Client: Which surface of the target does this nanobody cover?

Consultant: It lies across strands, adjoining loops and an acidic stretch of helix on an HTH arsR-type domain-containing protein. The structures and the effects on binding all come from a computer model, and none is measured.

Client: Here is the target sequence: MLFNHQRITIISVRRPKYKNINQELQFFGTSLGLFNLRDKDKSCFRVFIELLKSAKLKRPVSSDELAYKLNLSRGTVIHHINKLMESGIVINEGRKYMLRVENLKELIEEIENDLKSTCENLKKVANEIDQSLGL

And here is the starting nanobody: QVQLVESGGGLVQPGGSLRLSCAASGFSVSNYAMTWVRQAPGKGPEWIAVIFRRGRIYRTDSTKGRFTISRDNAKNTLYLQMTSLKPEDTALYYCAKLPGILFGSGIDYRGPGTQVTVSS

Structure prediction before any mutation:
Amino acid sequence: MLFNHQRITIISVRRPKYKNINQELQFFGTSLGLFNLRDKDKSCFRVFIELLKSAKLKRPVSSDELAYKLNLSRGTVIHHINKLMESGIVINEGRKYMLRVENLKELIEEIENDLKSTCENLKKVANEIDQSLGL
Amino acid sequence: QVQLVESGGGLVQPGGSLRLSCAASGFSVSNYAMTWVRQAPGKGPEWIAVIFRRGRIYRTDSTKGRFTISRDNAKNTLYLQMTSLKPEDTALYYCAKLPGILFGSGIDYRGPGTQVTVSS
């Protein structure tokens, strides 16, 4: 039996000195481990932003649409989508992709809720192990 | 333990309507994204609609607005209201639960499904 592993990394990052939208988005994405800190072309960031806009419009997008809109190869777009799907924040339906949330605050609330549930399950298992070991 | 049990399928004439139900146990339908998926013979699975934890709805364009997902949190039940049914809607319909966001983007549990057959 294989466990299904998903990973979201939360990184403590200093909040930017200048509070413009691009710096706040970089802070947000870096804090969740979504962007490579040395990725200077910012193509993953641009894919993420386009998905966020599509969530506001309540429609999924294809990799072809993203490639066209962002002037990126389809292969590059698929690479970044796969990284975002590994983080669990993007789902696919057939050949189209959408965020699981409508906005960034909702994303953080969903992560928080899932962490709470995970910790509660771990506490239950820990209690069972403690009882078995006489602790 | 998680269980999903669909009902409400059957044989229906073109233009008819059906309401599919999915009774859930072992978890609350209000806490997870839920979806209806259909599987026609010889075709891959098609996600018809998703209802997300906070109530946002996605519907596939292929049904052209004829199908509506909903849920009743008090009855812990998911619904698919189907109208203006066409022969190409003939398929096995099943409901499914997505995991929490930390556990991925795919389906973690599904029901056995209910058959919908649209023919004269």

How do they meet?

Consultant: I number each chain sequentially, without an antibody scheme. In the binder's CDR2, Arg53, Arg54 and Arg56 pair with target Glu110, Glu109 and Glu102, while Phe52 rests on target Ile91 and Arg100. In CDR3, Ile101, Leu102 and Phe103 lie along the target helix around Asp114. Each variant is compared with the baseline, the best design so far.

Client: What happens with F52E/I101Y/F103Q?

Consultant: The model finds it less likely to bind, and cannot place it reliably. In the baseline, binder Phe52 covers target Ile91, binder Ile101 nestles against target Ile89 and Ile111, and binder Phe103 leans on target Asp114. A charge or a bulky ring may suit the nonpolar spots poorly, but no single substitution can be blamed.

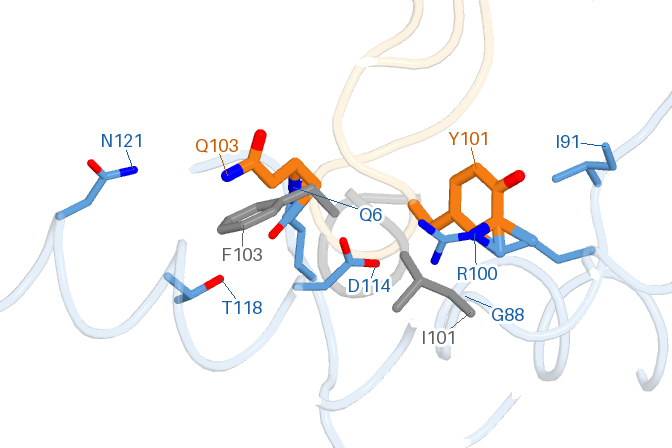
I101Y and F103Q, with old side chains gray, new ones orange, and target residues including Arg100, Asp114 and Thr118 blue. Here and below, any dashes link polar atoms that lie close in one sampled model; the text counts only contacts that most of the models share.

Client: And F103Y alone?

Consultant: Predicted binding is about the same, so the baseline stays. The new hydroxyl in CDR3 hydrogen-bonds to target Thr118, but the ring's packing on target Asp114 goes, as does the contact of binder Ile101 with target Ile89. The gain and losses may cancel.

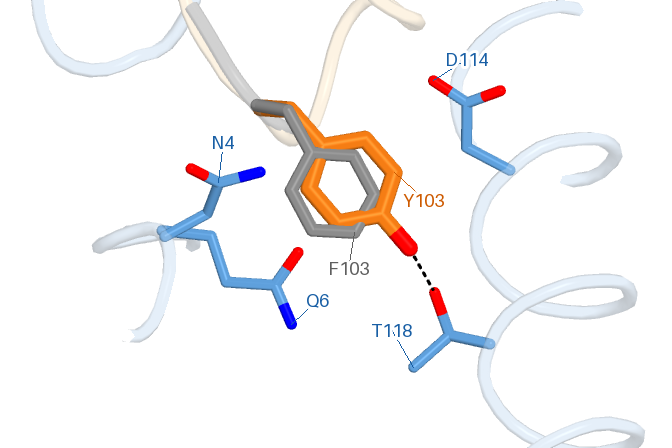
F103Y beside target Asp114 and Thr118.

Client: What about R56Y in CDR2?

Consultant: Binding becomes less likely, by the model. Binder Arg56 forms a salt bridge with target Glu102 and hydrogen-bonds to the backbone of target Leu99 and Arg100. The variant has no trustworthy pose, but tyrosine lacks arginine's charge and multiple hydrogen-bond donors, which probably explains the loss.

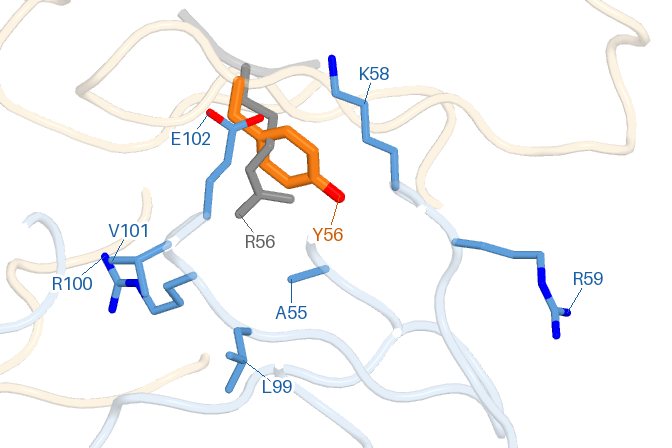
R56Y with target Leu99, Arg100 and Glu102.

Client: How does Y58S fare?

Consultant: It is about as likely to bind in the model, and is not kept. Tyr58 in CDR2 lies against target Pro60, Glu93 and Met98 and hydrogen-bonds to that glutamate. Serine retains only the Met98 contact, while the backbone of binder Thr60 picks up a bond to target Glu93. The ring seems dispensable.

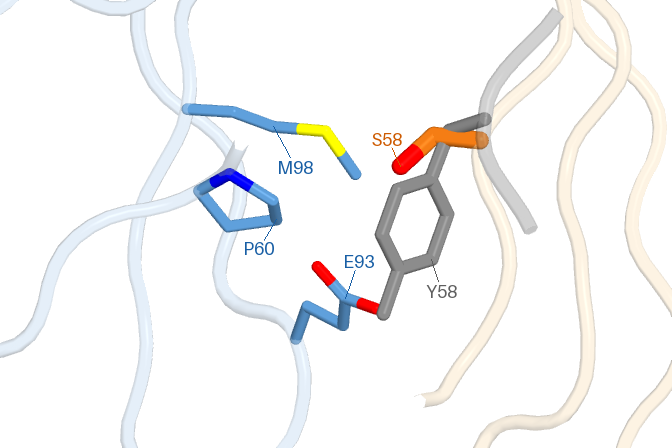
Y58S with target Pro60, Glu93 and Met98.

Client: What does P99R/I101P/S105G do in CDR3?

Consultant: It lowers the modelled chance of binding, and no dependable complex emerges. Beforehand, the backbone of binder Pro99 bonds to target Arg100, binder Ser105 touches target Ile91, and binder Ile101 fills a partly nonpolar niche. Proline at 101 would remove a backbone NH and constrain the loop, a plausible cause that this variant does not isolate.

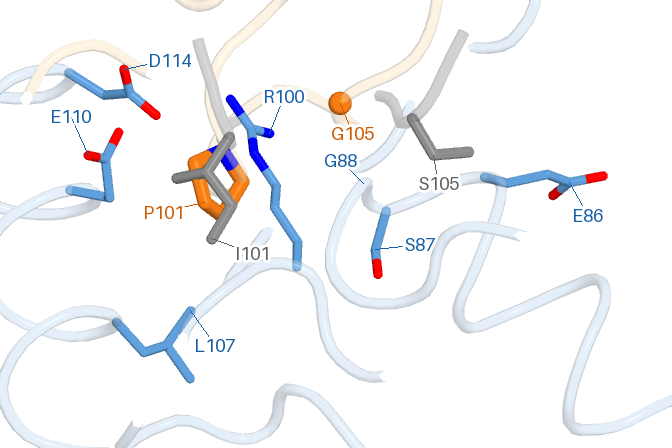
I101P and S105G near target Glu86, Arg100 and Asp114.

Client: And R53H/R54S/G104R?

Consultant: This one is less likely to bind, by the model. It removes the CDR2 arginines that pair with target Glu110 and Glu109, and adds a long side chain at binder Gly104, whose backbone bonds to target Arg100. Lost charge pairing or crowding could be responsible, though the new arrangement is too uncertain to tell.

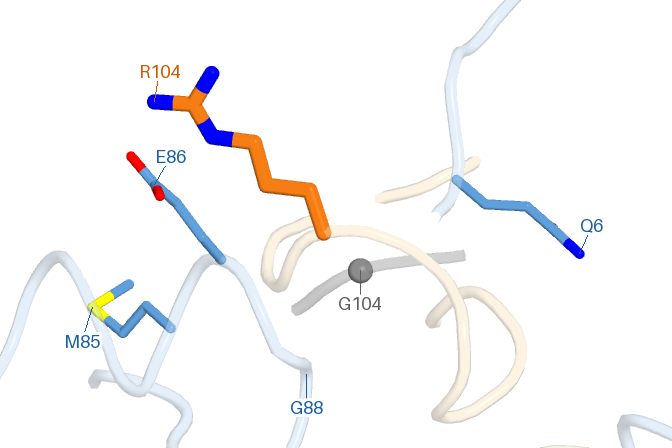
G104R near target Met85, Glu86 and Gly88.

Client: What comes of Y58F/L98Y/I101N?

Consultant: The model considers binding less likely, so the starting design remains the baseline. Binder position 58 loses the hydroxyl that bonds to target Glu93, position 98 grows beside target Ile91, and position 101 turns polar among target isoleucines. The asparagine is a reasonable suspect, but there is no reliable structure to check.

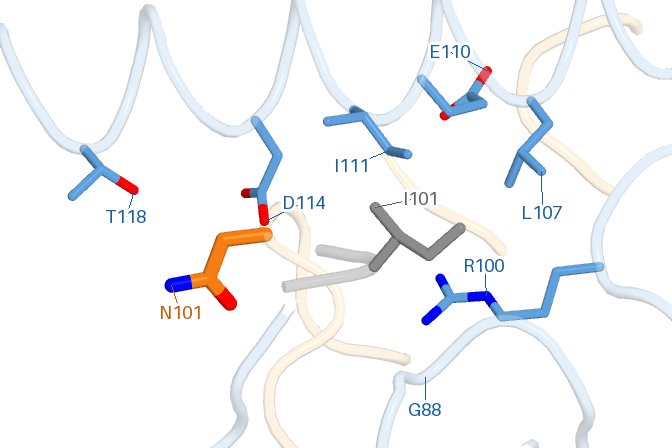
I101N laid onto the earlier design's pose, with target Arg100, Leu107 and Ile111.

Client: What about A33D in CDR1?

Consultant: The variant is more likely to bind, by the model, and becomes the baseline. Binder Ala33 only grazes target Arg100, whereas aspartate forms a salt bridge with it. Elsewhere, binder Thr60 gains a hydrogen bond to target Glu93, and binder Ser105 leaves target Ile91. The benefit probably comes from giving a countercharge to an arginine that the binder already surrounds.

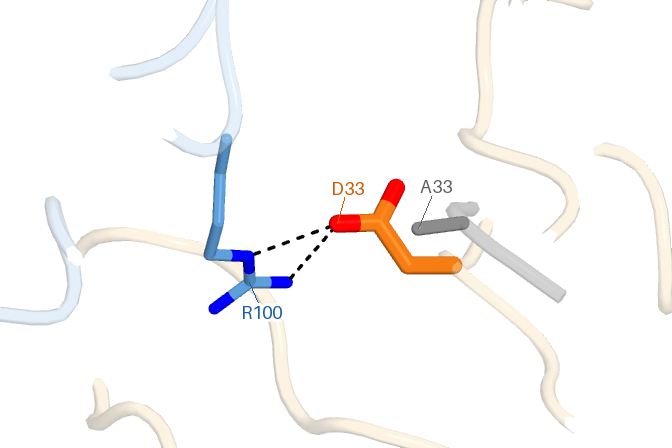
A33D with target Arg100.

Client: Does R59V change anything?

Consultant: The predicted likelihood of binding hardly moves, and the baseline holds. Neither residue at this CDR2 position keeps a stable contact with the target. Small shifts elsewhere may balance out: binder Trp47 gains packing on target Glu93, for example, while binder Tyr58 loses its hydrogen bond to it.

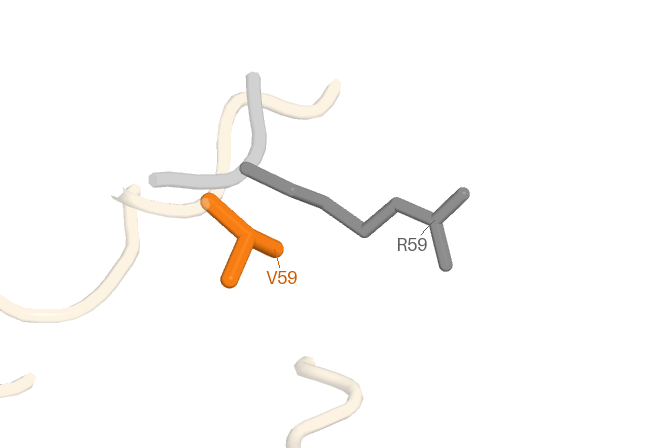
R59V, with no target residue near enough to draw.

Client: And the combination R59V/F103Y/S105G?

Consultant: Together they make binding more likely in the model, and all three are carried forward. Binder Tyr103 keeps phenylalanine's packing on target Asp114 and adds hydrogen bonds to that residue's backbone and to target Thr118. Binder position 105 trades contacts with target Met85 and Gly88 for a backbone-to-backbone bond with target Glu86. Binder Val59 still has no lasting contact, but framework Trp47 gains a backbone bond to target Gly94. Glycine may let CDR3 settle so that the tyrosine fits better, though the credit belongs to the set.

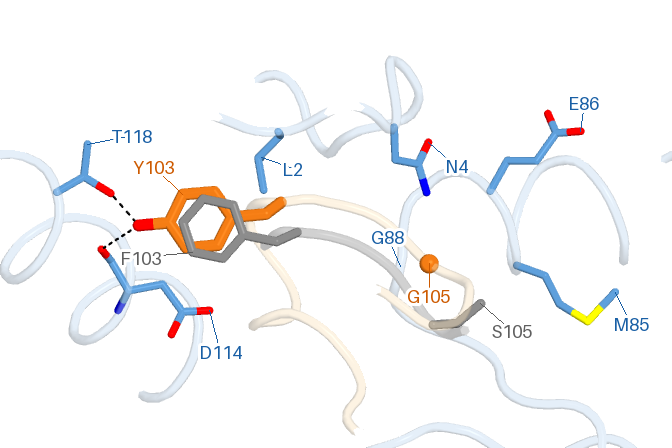
S105G and F103Y with target Glu86, Asp114 and Thr118.

Client: How does Y58S/P99R/I107F do?

Consultant: By the model it is more likely to bind, making it the new baseline. Binder Ser58 keeps the contact with target Met98 and hydrogen-bonds to target Glu93, where the tyrosine by now only packs. The backbone of binder Val59 also reaches that glutamate, perhaps because the smaller neighbour makes room, although binder Thr35, Trp47 and Val50 lose their contacts with it. In CDR3, Arg99 preserves proline's backbone bond to target Arg100, and position 107 makes no persistent contact before or after. The individual contributions remain unresolved.

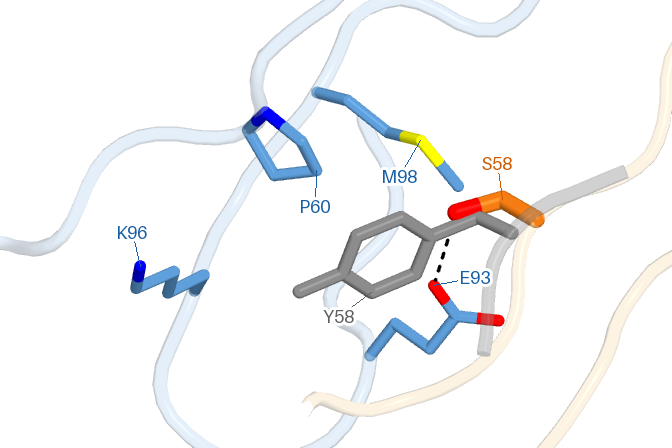
Y58S among target Pro60, Glu93, Lys96 and Met98.

Client: What about I101L?

Consultant: The model makes that variant far less likely to bind. Like isoleucine, the CDR3 leucine touches target Ile89, Arg100 and Leu107 and bonds through its backbone to target Asp114. It merely exchanges target Glu110 for Ile111, so the contacts do not explain such a large drop. Isoleucine's branching near the backbone may matter to the loop's shape.

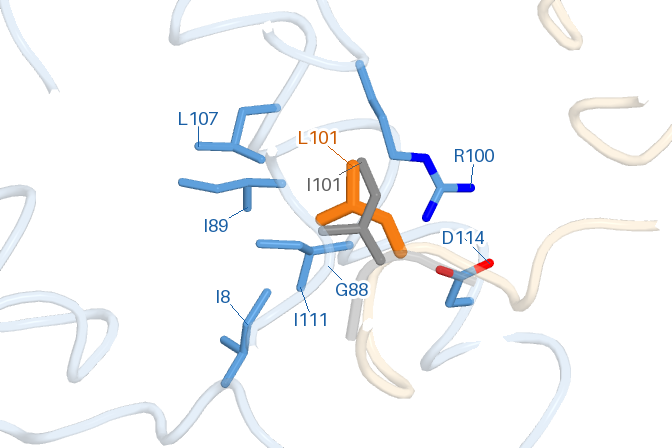
I101L among target Ile89, Arg100, Leu107 and Ile111.

Client: And V59R, restoring the original residue?

Consultant: Binding is predicted to be less likely, so valine stays. The backbone bond from binder position 59 to target Glu93 fades to a glancing touch. Binder Trp47 also loses its bond to target Gly94, and binder Ile101 its packing on target Ile89. Since the two residues perform alike in the earlier setting, valine's advantage seems to depend on the surrounding substitutions.

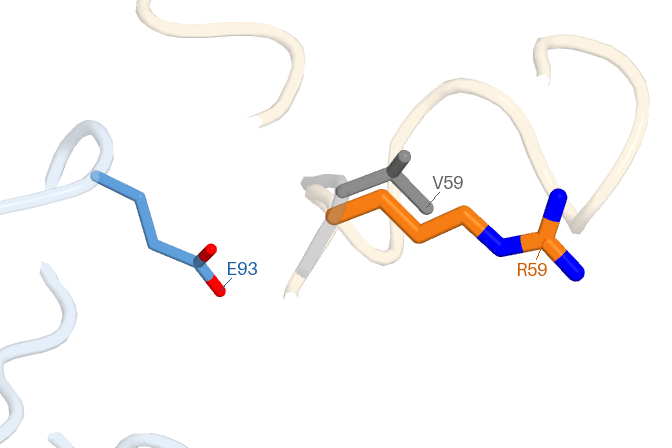
V59R beside target Glu93.

Client: What is the result of R53Y/S58N/G105K?

Consultant: It comes out less likely to bind in the model. Binder Tyr53 touches target Glu110 but cannot keep arginine's salt bridge, while binder Asn58 still hydrogen-bonds to target Glu93. Binder Lys105 swaps glycine's backbone bond with target Glu86 for a salt bridge. The backbone bonds from binder Trp47 and Val59 also vanish, and binder Asp33 ends up near the like charge of target Glu110. New charge pairs apparently do not make up for all this.

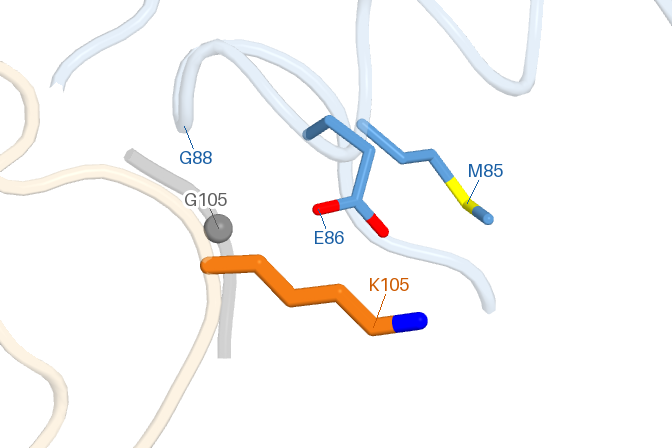
G105K with target Met85, Glu86 and Gly88.

Client: And S58D/V59N/R99Y?

Consultant: The modelled chance of binding falls steeply, with no convincing placement on the target. In the baseline, binder Ser58 and Val59 both bond to target Glu93, and the backbone of binder Arg99 bonds to target Arg100. Aspartate beside that glutamate could be repelled, though the other substitutions may contribute.

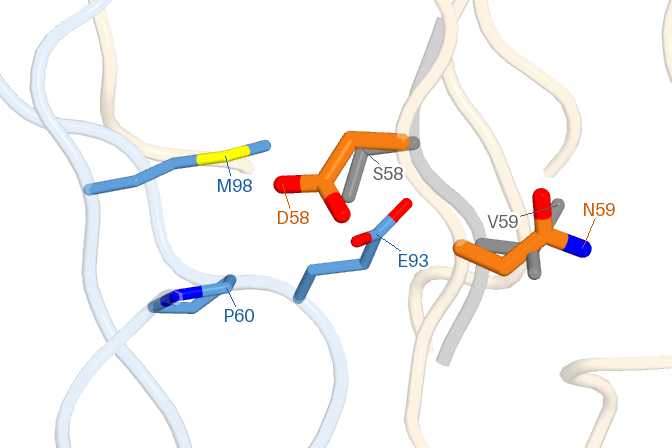
S58D and V59N laid onto the earlier design's pose, with target Pro60, Glu93 and Met98.

Client: Which design is best overall?

Consultant: The one carrying A33D/Y58S/R59V/P99R/F103Y/S105G/I107F. By the model it is far more likely to bind than the start, although its interface is predicted with only moderate confidence. Its sequence is: QVQLVESGGGLVQPGGSLRLSCAASGFSVSNYDMTWVRQAPGKGPEWIAVIFRRGRISVTDSTKGRFTISRDNAKNTLYLQMTSLKPEDTALYYCAKLRGILYGGGFDYRGPGTQVTVSS

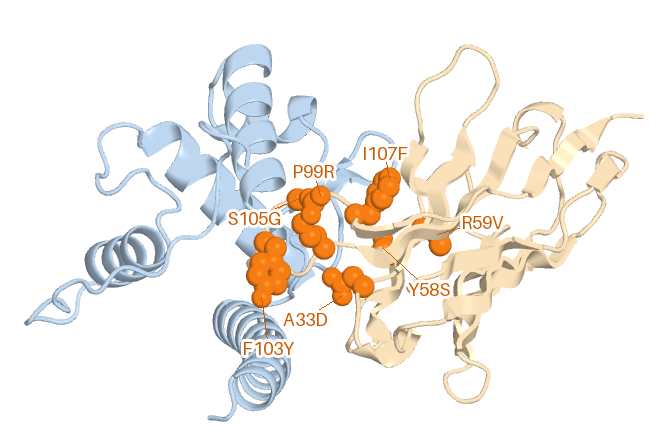
The whole final complex, with the target pale blue, the binder pale orange and side chains that differ from the start as orange spheres.

Client: So what does this target want from a binder?

Consultant: The predictions favor matched charges: aspartate at binder position 33 for target Arg100, and arginines at 53, 54 and 56 toward the target's glutamates and loop backbone. Binder Phe52 and Ile101 supply nonpolar packing, and the isoleucine looks especially particular, since even leucine fares much worse.

In combination, they also favor binder Ser58 and Val59 beside target Glu93, tyrosine at 103 reaching target Asp114 and Thr118, and glycine at 105 against the backbone of target Glu86. They argue against replacing binder Ile101 or Arg56 and, more tentatively because those substitutions come in groups, against removing the arginines at 53 and 54 or placing acidic residues at 52 or 58.